Interviewer: The target is an antibiotic biosynthesis monooxygenase from Bacteroidota: MLIRIAEVEIAADYLNAYKKILQEEAEATVRLEPGVITIFPMYQKENLNHIRILEIYANQEAYAAHLKTPHFLKYKTSTQKMVKSLKLVDMQALDADLMNKIFLKLKL

The starting minibinder is: NKFKEKNYPILRILRRIIRKYSSKFSDEDAAELERLLDRAFRIVENADDGSEESERRFAAALEPLSKALFRVFHKLGYSDNQIIEILAI

Modelled complex:
Amino acid sequence: MLIRIAEVEIAADYLNAYKKILQEEAEATVRLEPGVITIFPMYQKENLNHIRILEIYANQEAYAAHLKTPHFLKYKTSTQKMVKSLKLVDMQALDADLMNKIFLKLKL
Amino acid sequence: NKFKEKNYPILRILRRIIRKYSSKFSDEDAAELERLLDRAFRIVENADDGSEESERRFAAALEPLSKALFRVFHKLGYSDNQIIEILAI
């Protein structure tokens, strides 16, 4: 299991356009790619142009396949001028077994 | 139309990147990338309403183009992450 947080800062003039494109990308990823466990976009409440995306892939092969999808390519090329900074932070689960319990709650 | 306005810039960016690096490609790889790019351009040019069918046809054209782009850049020694950074320019 591969876990990452994308830290994205968006130019203020593009915030609404970027959020729409990101929502479309996240929806397509979850629908089309069973190897992508989550793409979960978030923004700071007090700094709306600061985006955080929780990314969880089943394995390295799922991540490599994700990068090559048409919808990811469309996302990257469409947003390139909107992104002021991007930092990809690799993460380790403290308790990977907890994730199963968390996802079961979403089904309720 | 909205489909063209949305998707032409994507293809123009990909064209710019492919041509920027084209001197490093083999003749066969360059020809393949240009052929796949031309096919994607024709789909956007011939799309009549931005329907779900037009989106699916464009995605189907982009998939082999994306795979070929990664394959060719991997031959040049770029990692997946480096290729993504190239696409962000």

Designer: All structures and binding outcomes here are computed, and none has been measured.

Interviewer: Does putting glutamate in place of the binder's Ile10, leucine in place of Phe70 and arginine in place of Leu87 loosen its hold?

Designer: Yes, the predicted hold is reduced. Originally, Ile10 rests on target Lys74, Phe70 on target Leu67 and Lys68, and Leu87 on target Leu73. The variant cannot be placed reliably, but charges plausibly suit these packing sites poorly.

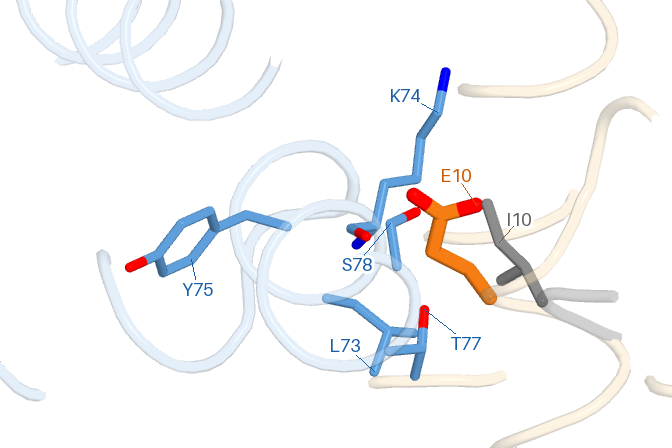
Glutamate in place of Ile10, overlaid on the starting pose near target Lys74 and Thr77, with the old side chain gray, the new orange and target residues blue. Dashes in these pictures mark polar contacts in a single prediction; the discussion ignores those that don't recur across predictions.

Interviewer: Do asparagine in place of Ile13, glutamate in place of Ser66 and leucine in place of Asp80 make a better or worse binder?

Designer: A worse one, by prediction, with no dependable pose. In the baseline, Ile13 meets target Thr77 and Gln80, Ser66 hydrogen-bonds to the backbone of target Lys68, and Asp80 touches target Leu67. Any of the substitutions could be responsible.

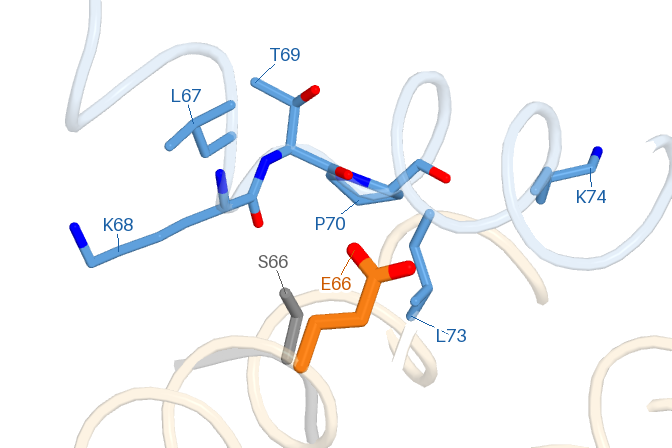
Glutamate in place of Ser66, overlaid on the starting pose near target Lys68 and Pro70.

Interviewer: True or false: glutamine in place of Ser66, alone, favors binding.

Designer: False; it is predicted to disfavor binding, and the pose is uncertain. Serine's short hydroxyl side chain reaches the target backbone at Lys68, so a longer one probably fits badly.

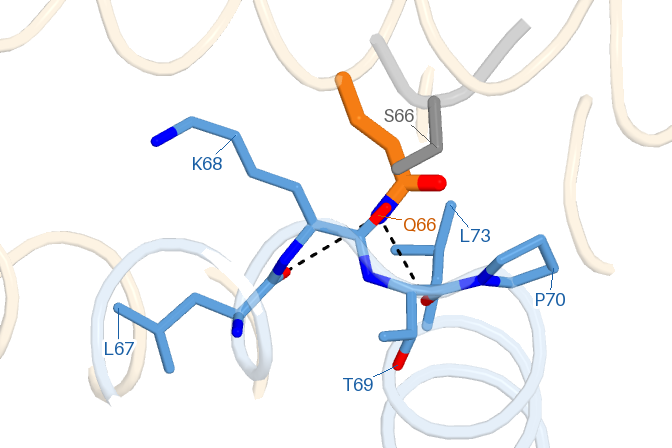
Glutamine in place of Ser66, near target Leu67, Lys68 and Pro70.

Interviewer: Does aspartate in place of Ala59 strengthen or weaken the complex?

Designer: It strengthens the modelled complex and becomes the baseline. Aspartate keeps alanine's contact with target Pro70 and adds a salt bridge to target Lys74, the likely benefit. Elsewhere, binder Asn81 gains a hydrogen bond to target Arg4.

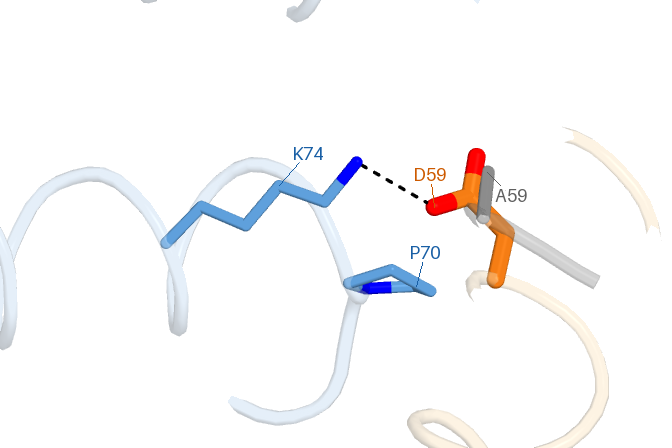
Aspartate in place of Ala59, beside target Pro70 and Lys74.

Interviewer: True or false: with lysine in place of Arg16 and arginine in place of Lys67, the binder no longer binds as well.

Designer: False; predicted binding is about the same, so the baseline stays. Both substitutions conserve charge. Position 16 loses only a glancing touch on target Gln80, and position 67 still lies against target Lys68.

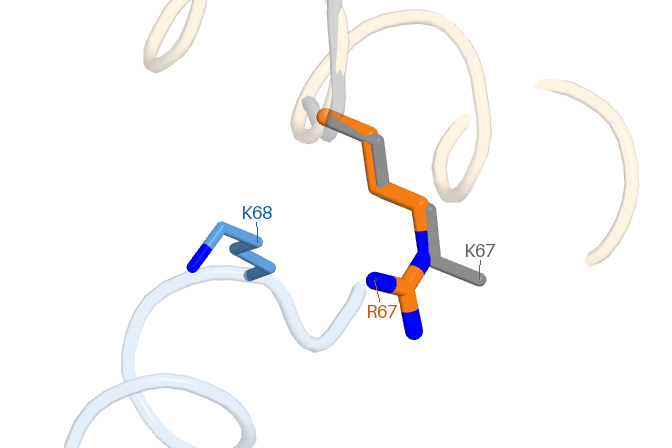
Arginine in place of Lys67, beside target Lys68.

Interviewer: Do valine in place of Ile10, methionine in place of Leu62 and glutamate in place of Ile89 reduce the hold?

Designer: Yes, the computed hold is weaker. Position 10 keeps target Lys74 but loses Thr77, position 62 trades target Lys74 for Leu73, and position 89 loses its backbone hydrogen bond to target Gln80. Their separate costs are unknown.

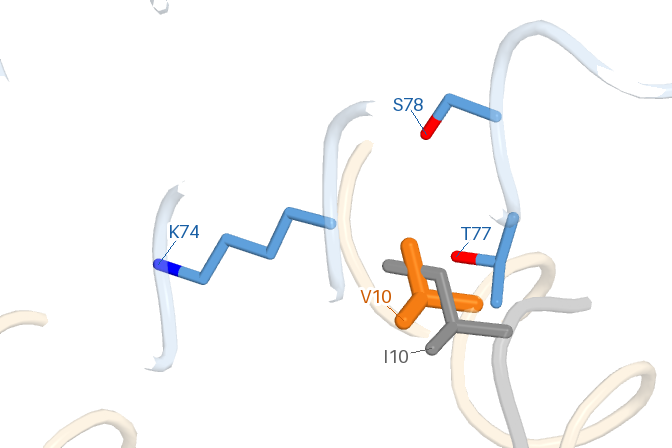
Valine in place of Ile10, near target Lys74, Thr77 and Ser78.

Interviewer: Is the binder better or worse with serine in place of Leu14, phenylalanine in place of Ile84 and histidine in place of Ala88?

Designer: Far worse in the prediction, with no trustworthy placement. In the baseline, Leu14 covers target Leu73 and Thr77, while Ile84 nestles among target Leu67, Phe72 and Lys76. Serine may sacrifice hydrophobic packing, and the new rings may crowd the interface.

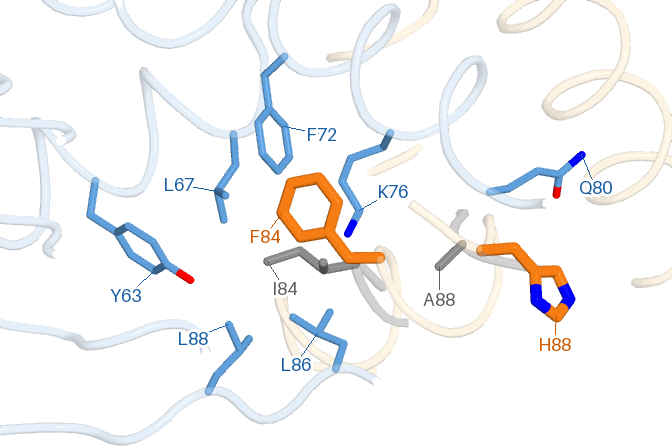
Phenylalanine in place of Ile84 and histidine in place of Ala88, overlaid on the baseline pose near target Phe72, Lys76 and Gln80.

Interviewer: True or false: valine in place of Asp59 favors binding.

Designer: False; it is expected to disfavor binding. Valine still touches target Pro70 but cannot form the salt bridge to target Lys74, which again sits near the binder's positive Lys6. That suggests aspartate's charge is what matters.

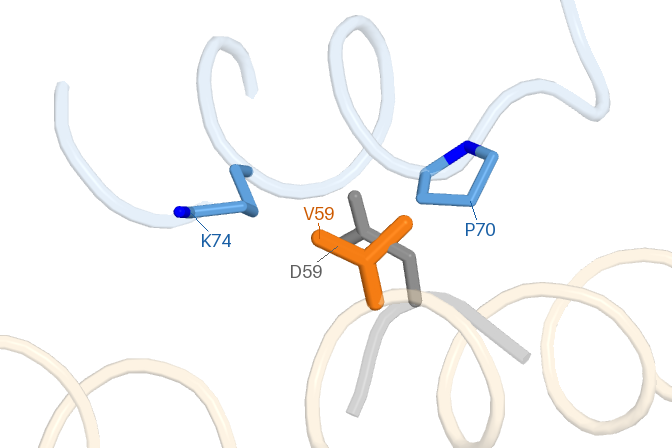
Valine in place of Asp59, beside target Pro70 and Lys74.

Interviewer: Do tyrosine in place of Glu63 and isoleucine in place of Asp80 strengthen or weaken the complex?

Designer: They weaken the predicted complex. Tyrosine extends the contact from target Pro70 to Lys68 and Thr69, and isoleucine keeps target Leu67. However, binder Asn81 loses its hydrogen bonds to target Arg4 and Tyr63, which may outweigh the added packing.

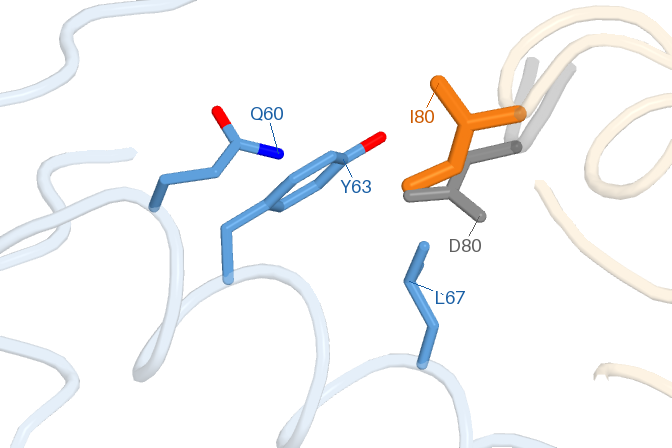
Isoleucine in place of Asp80, near target Gln60, Tyr63 and Leu67.

Interviewer: True or false: binding falls below the baseline with phenylalanine in place of Glu55, tyrosine in place of Phe58 and isoleucine in place of Phe70.

Designer: True, predicted binding is far poorer. In the baseline, Glu55 forms a salt bridge with target Lys74, Phe58 leans on that lysine, and Phe70 covers target Leu67 and Lys68. Losing the charge could hurt, but the pose is too uncertain to tell.

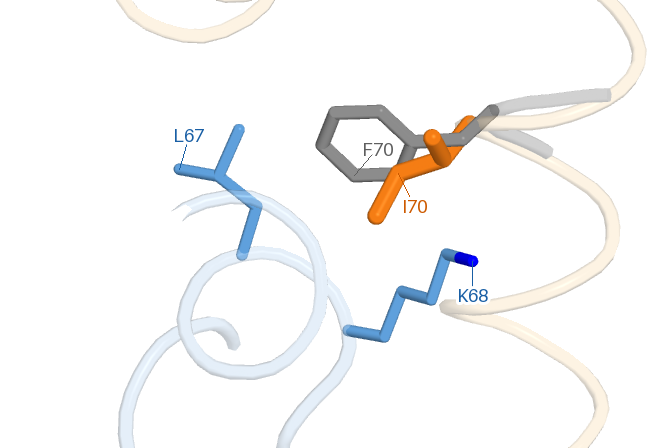
Isoleucine in place of Phe70, beside target Leu67 and Lys68.

Interviewer: Do aspartate in place of Asn81 and valine in place of Ile84 loosen the hold?

Designer: No, the predicted hold becomes far firmer, and both join the baseline. Asp81 keeps the hydrogen bond to target Tyr63 and turns the one with target Arg4 into a salt bridge, despite target Asp90 nearby. Val84 retains target Leu67 and Phe72, trading Lys76 for Leu88. The charge pairing may explain the gain, though neither substitution appears alone.

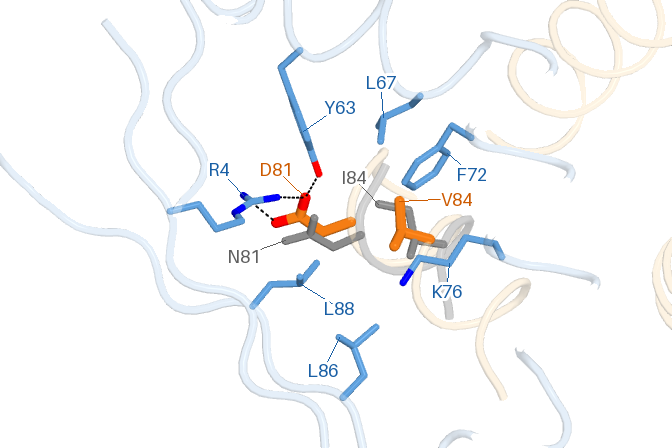
Aspartate in place of Asn81 and valine in place of Ile84, near target Arg4, Tyr63, Leu67 and Phe72.

Interviewer: Do histidine in place of Ile13 and glycine in place of Ala88 make a better or worse binder?

Designer: A worse one, as modelled. Histidine keeps the contact with target Thr77, while glycine loses faint contacts with target Val83 and Leu86. Glycine might loosen the binder's fourth helix, but the contacts give no clear cause.

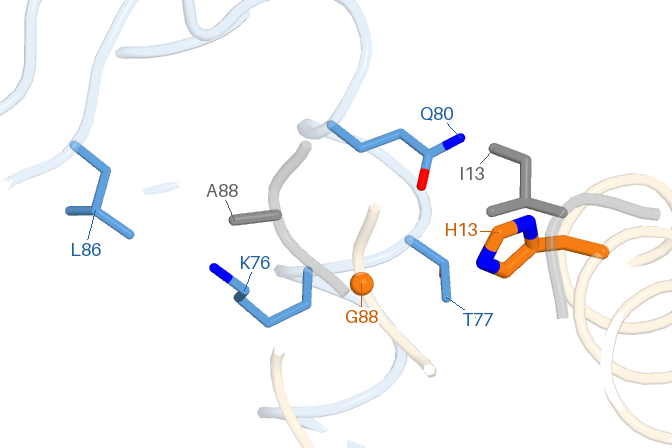
Histidine in place of Ile13 and glycine in place of Ala88, near target Lys76, Thr77 and Gln80.

Interviewer: True or false: tryptophan in place of Phe58 with leucine in place of Asp81 favors binding.

Designer: False; the pair lowers predicted binding. Leucine gives up the salt bridge to target Arg4 and the hydrogen bond to target Tyr63. Tryptophan only grazes target Lys74, where phenylalanine packs, so both could contribute.

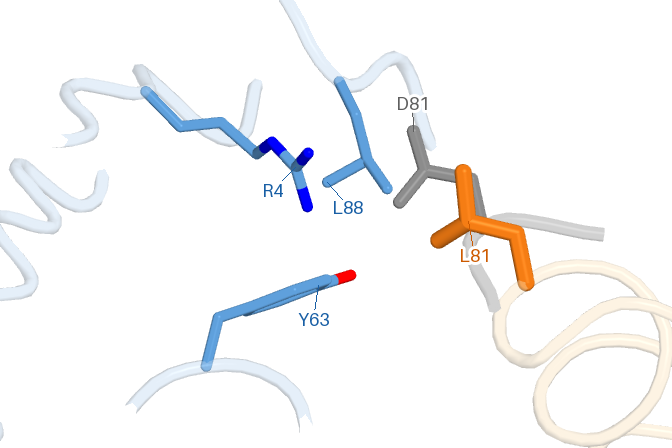
Leucine in place of Asp81, near target Arg4, Tyr63 and Leu88.

Interviewer: Do tryptophan in place of Glu55 and glutamate in place of Asp80 strengthen or weaken the complex?

Designer: They greatly weaken the computed complex. Position 55 only brushes target Lys74 either way, and Glu80 adds contacts with target Gln60 and Ala64. Binder Val84 loses target Leu88, but these changes hardly explain so large a drop.

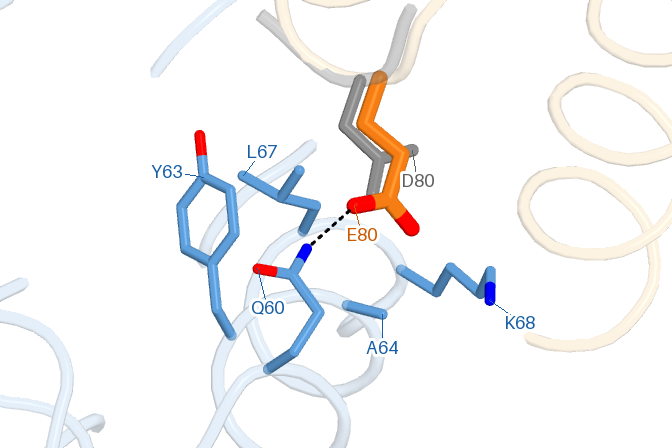
Glutamate in place of Asp80, near target Gln60, Ala64 and Leu67.

Interviewer: True or false: with phenylalanine in place of Ile13 and alanine in place of Asp80, the binder no longer matches the baseline.

Designer: True, it is predicted to bind far less well. Phenylalanine reaches target Gln80 as well as Thr77, but alanine nearly loses target Leu67. Binder Leu14, Ser66 and Asp81 also shed packing contacts, suggesting a poorer overall fit.

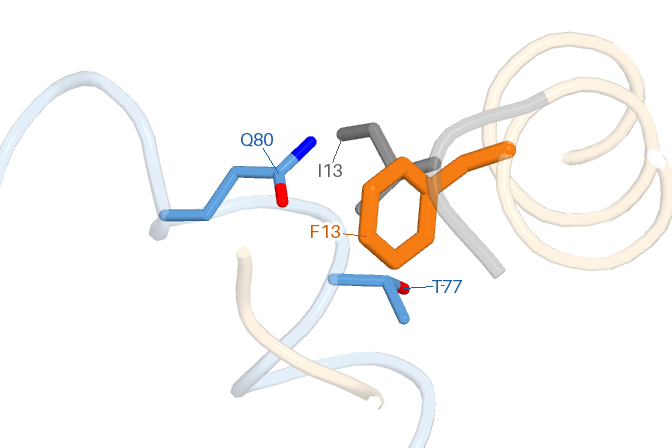
Phenylalanine in place of Ile13, beside target Thr77 and Gln80.

Interviewer: Does tryptophan in place of Asp81 reduce the hold?

Designer: Yes, the modelled hold is reduced. The ring lies against target Leu67 and Leu88 but forfeits the polar bonds to target Arg4 and Tyr63. Bulk apparently cannot replace them.

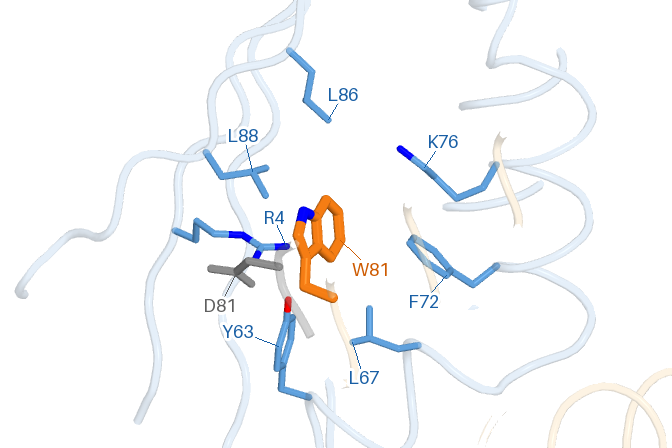
Tryptophan in place of Asp81, near target Arg4, Tyr63, Leu67 and Leu88.

Interviewer: Is the binder better or worse with histidine in place of Ile13, glutamate in place of Arg19 and glutamine in place of Ile89?

Designer: Better, by prediction, and all three are kept. His13 adds target Gln80 to its Thr77 contact, position 19 still has no lasting contact, and Gln89 only skims target Gln80. Binder Glu55 forms its salt bridge with target Lys74 again, and binder Val84 picks up target Lys76. Histidine also appears in a worse variant, so it cannot simply take the credit.

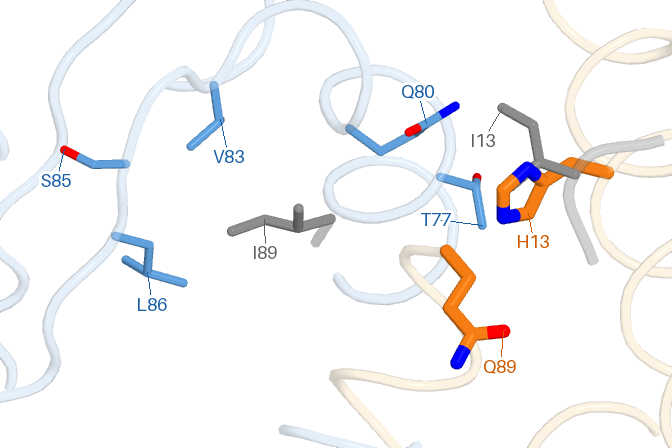
Histidine in place of Ile13 and glutamine in place of Ile89, near target Thr77, Gln80 and Leu86.

Interviewer: Which design is best overall?

Designer: That last variant, which has a confident modelled interface and is predicted to bind far better than the start: NKFKEKNYPILRHLRRIIEKYSSKFSDEDAAELERLLDRAFRIVENADDGSEESERRFDAALEPLSKALFRVFHKLGYSDDQIVEILAQ

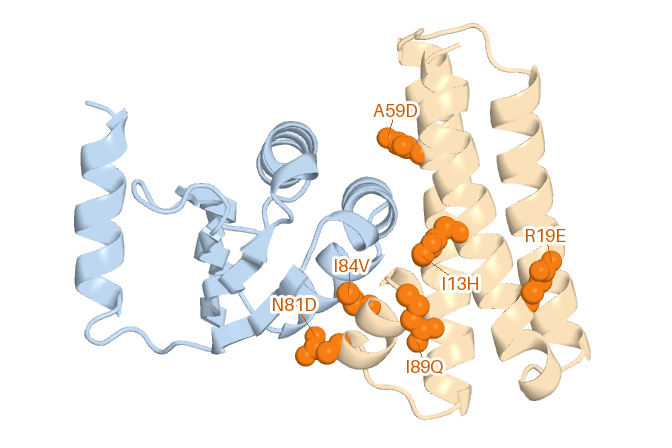
The whole final complex, with the target pale blue, the binder pale orange and side chains differing from the start as orange spheres.

Interviewer: What does this target want from a binder?

Designer: The predictions favor acidic residues at binder positions 55 and 59, facing target Lys74, with the clearest evidence for Asp59. They also favor binder Asp81 near target Tyr63 and Arg4, although only its Tyr63 bond is evident in the final model.

Hydrophobic packing supplies much of the rest. Binder Ile10, Leu14, Phe58 and Leu62 cover target Pro70, Leu73 and Lys74, while binder Phe70 and Val84 gather around target Leu67. Small polar side chains seem to suit binder position 66, where serine bonds to the target backbone, and position 80, where every variant replacing aspartate fares worse, though always alongside other substitutions.

The predictions argue against lengthening Ser66, putting hydrophobic residues in place of Asp59 or Asp81, and gaining packing at the expense of polar bonds.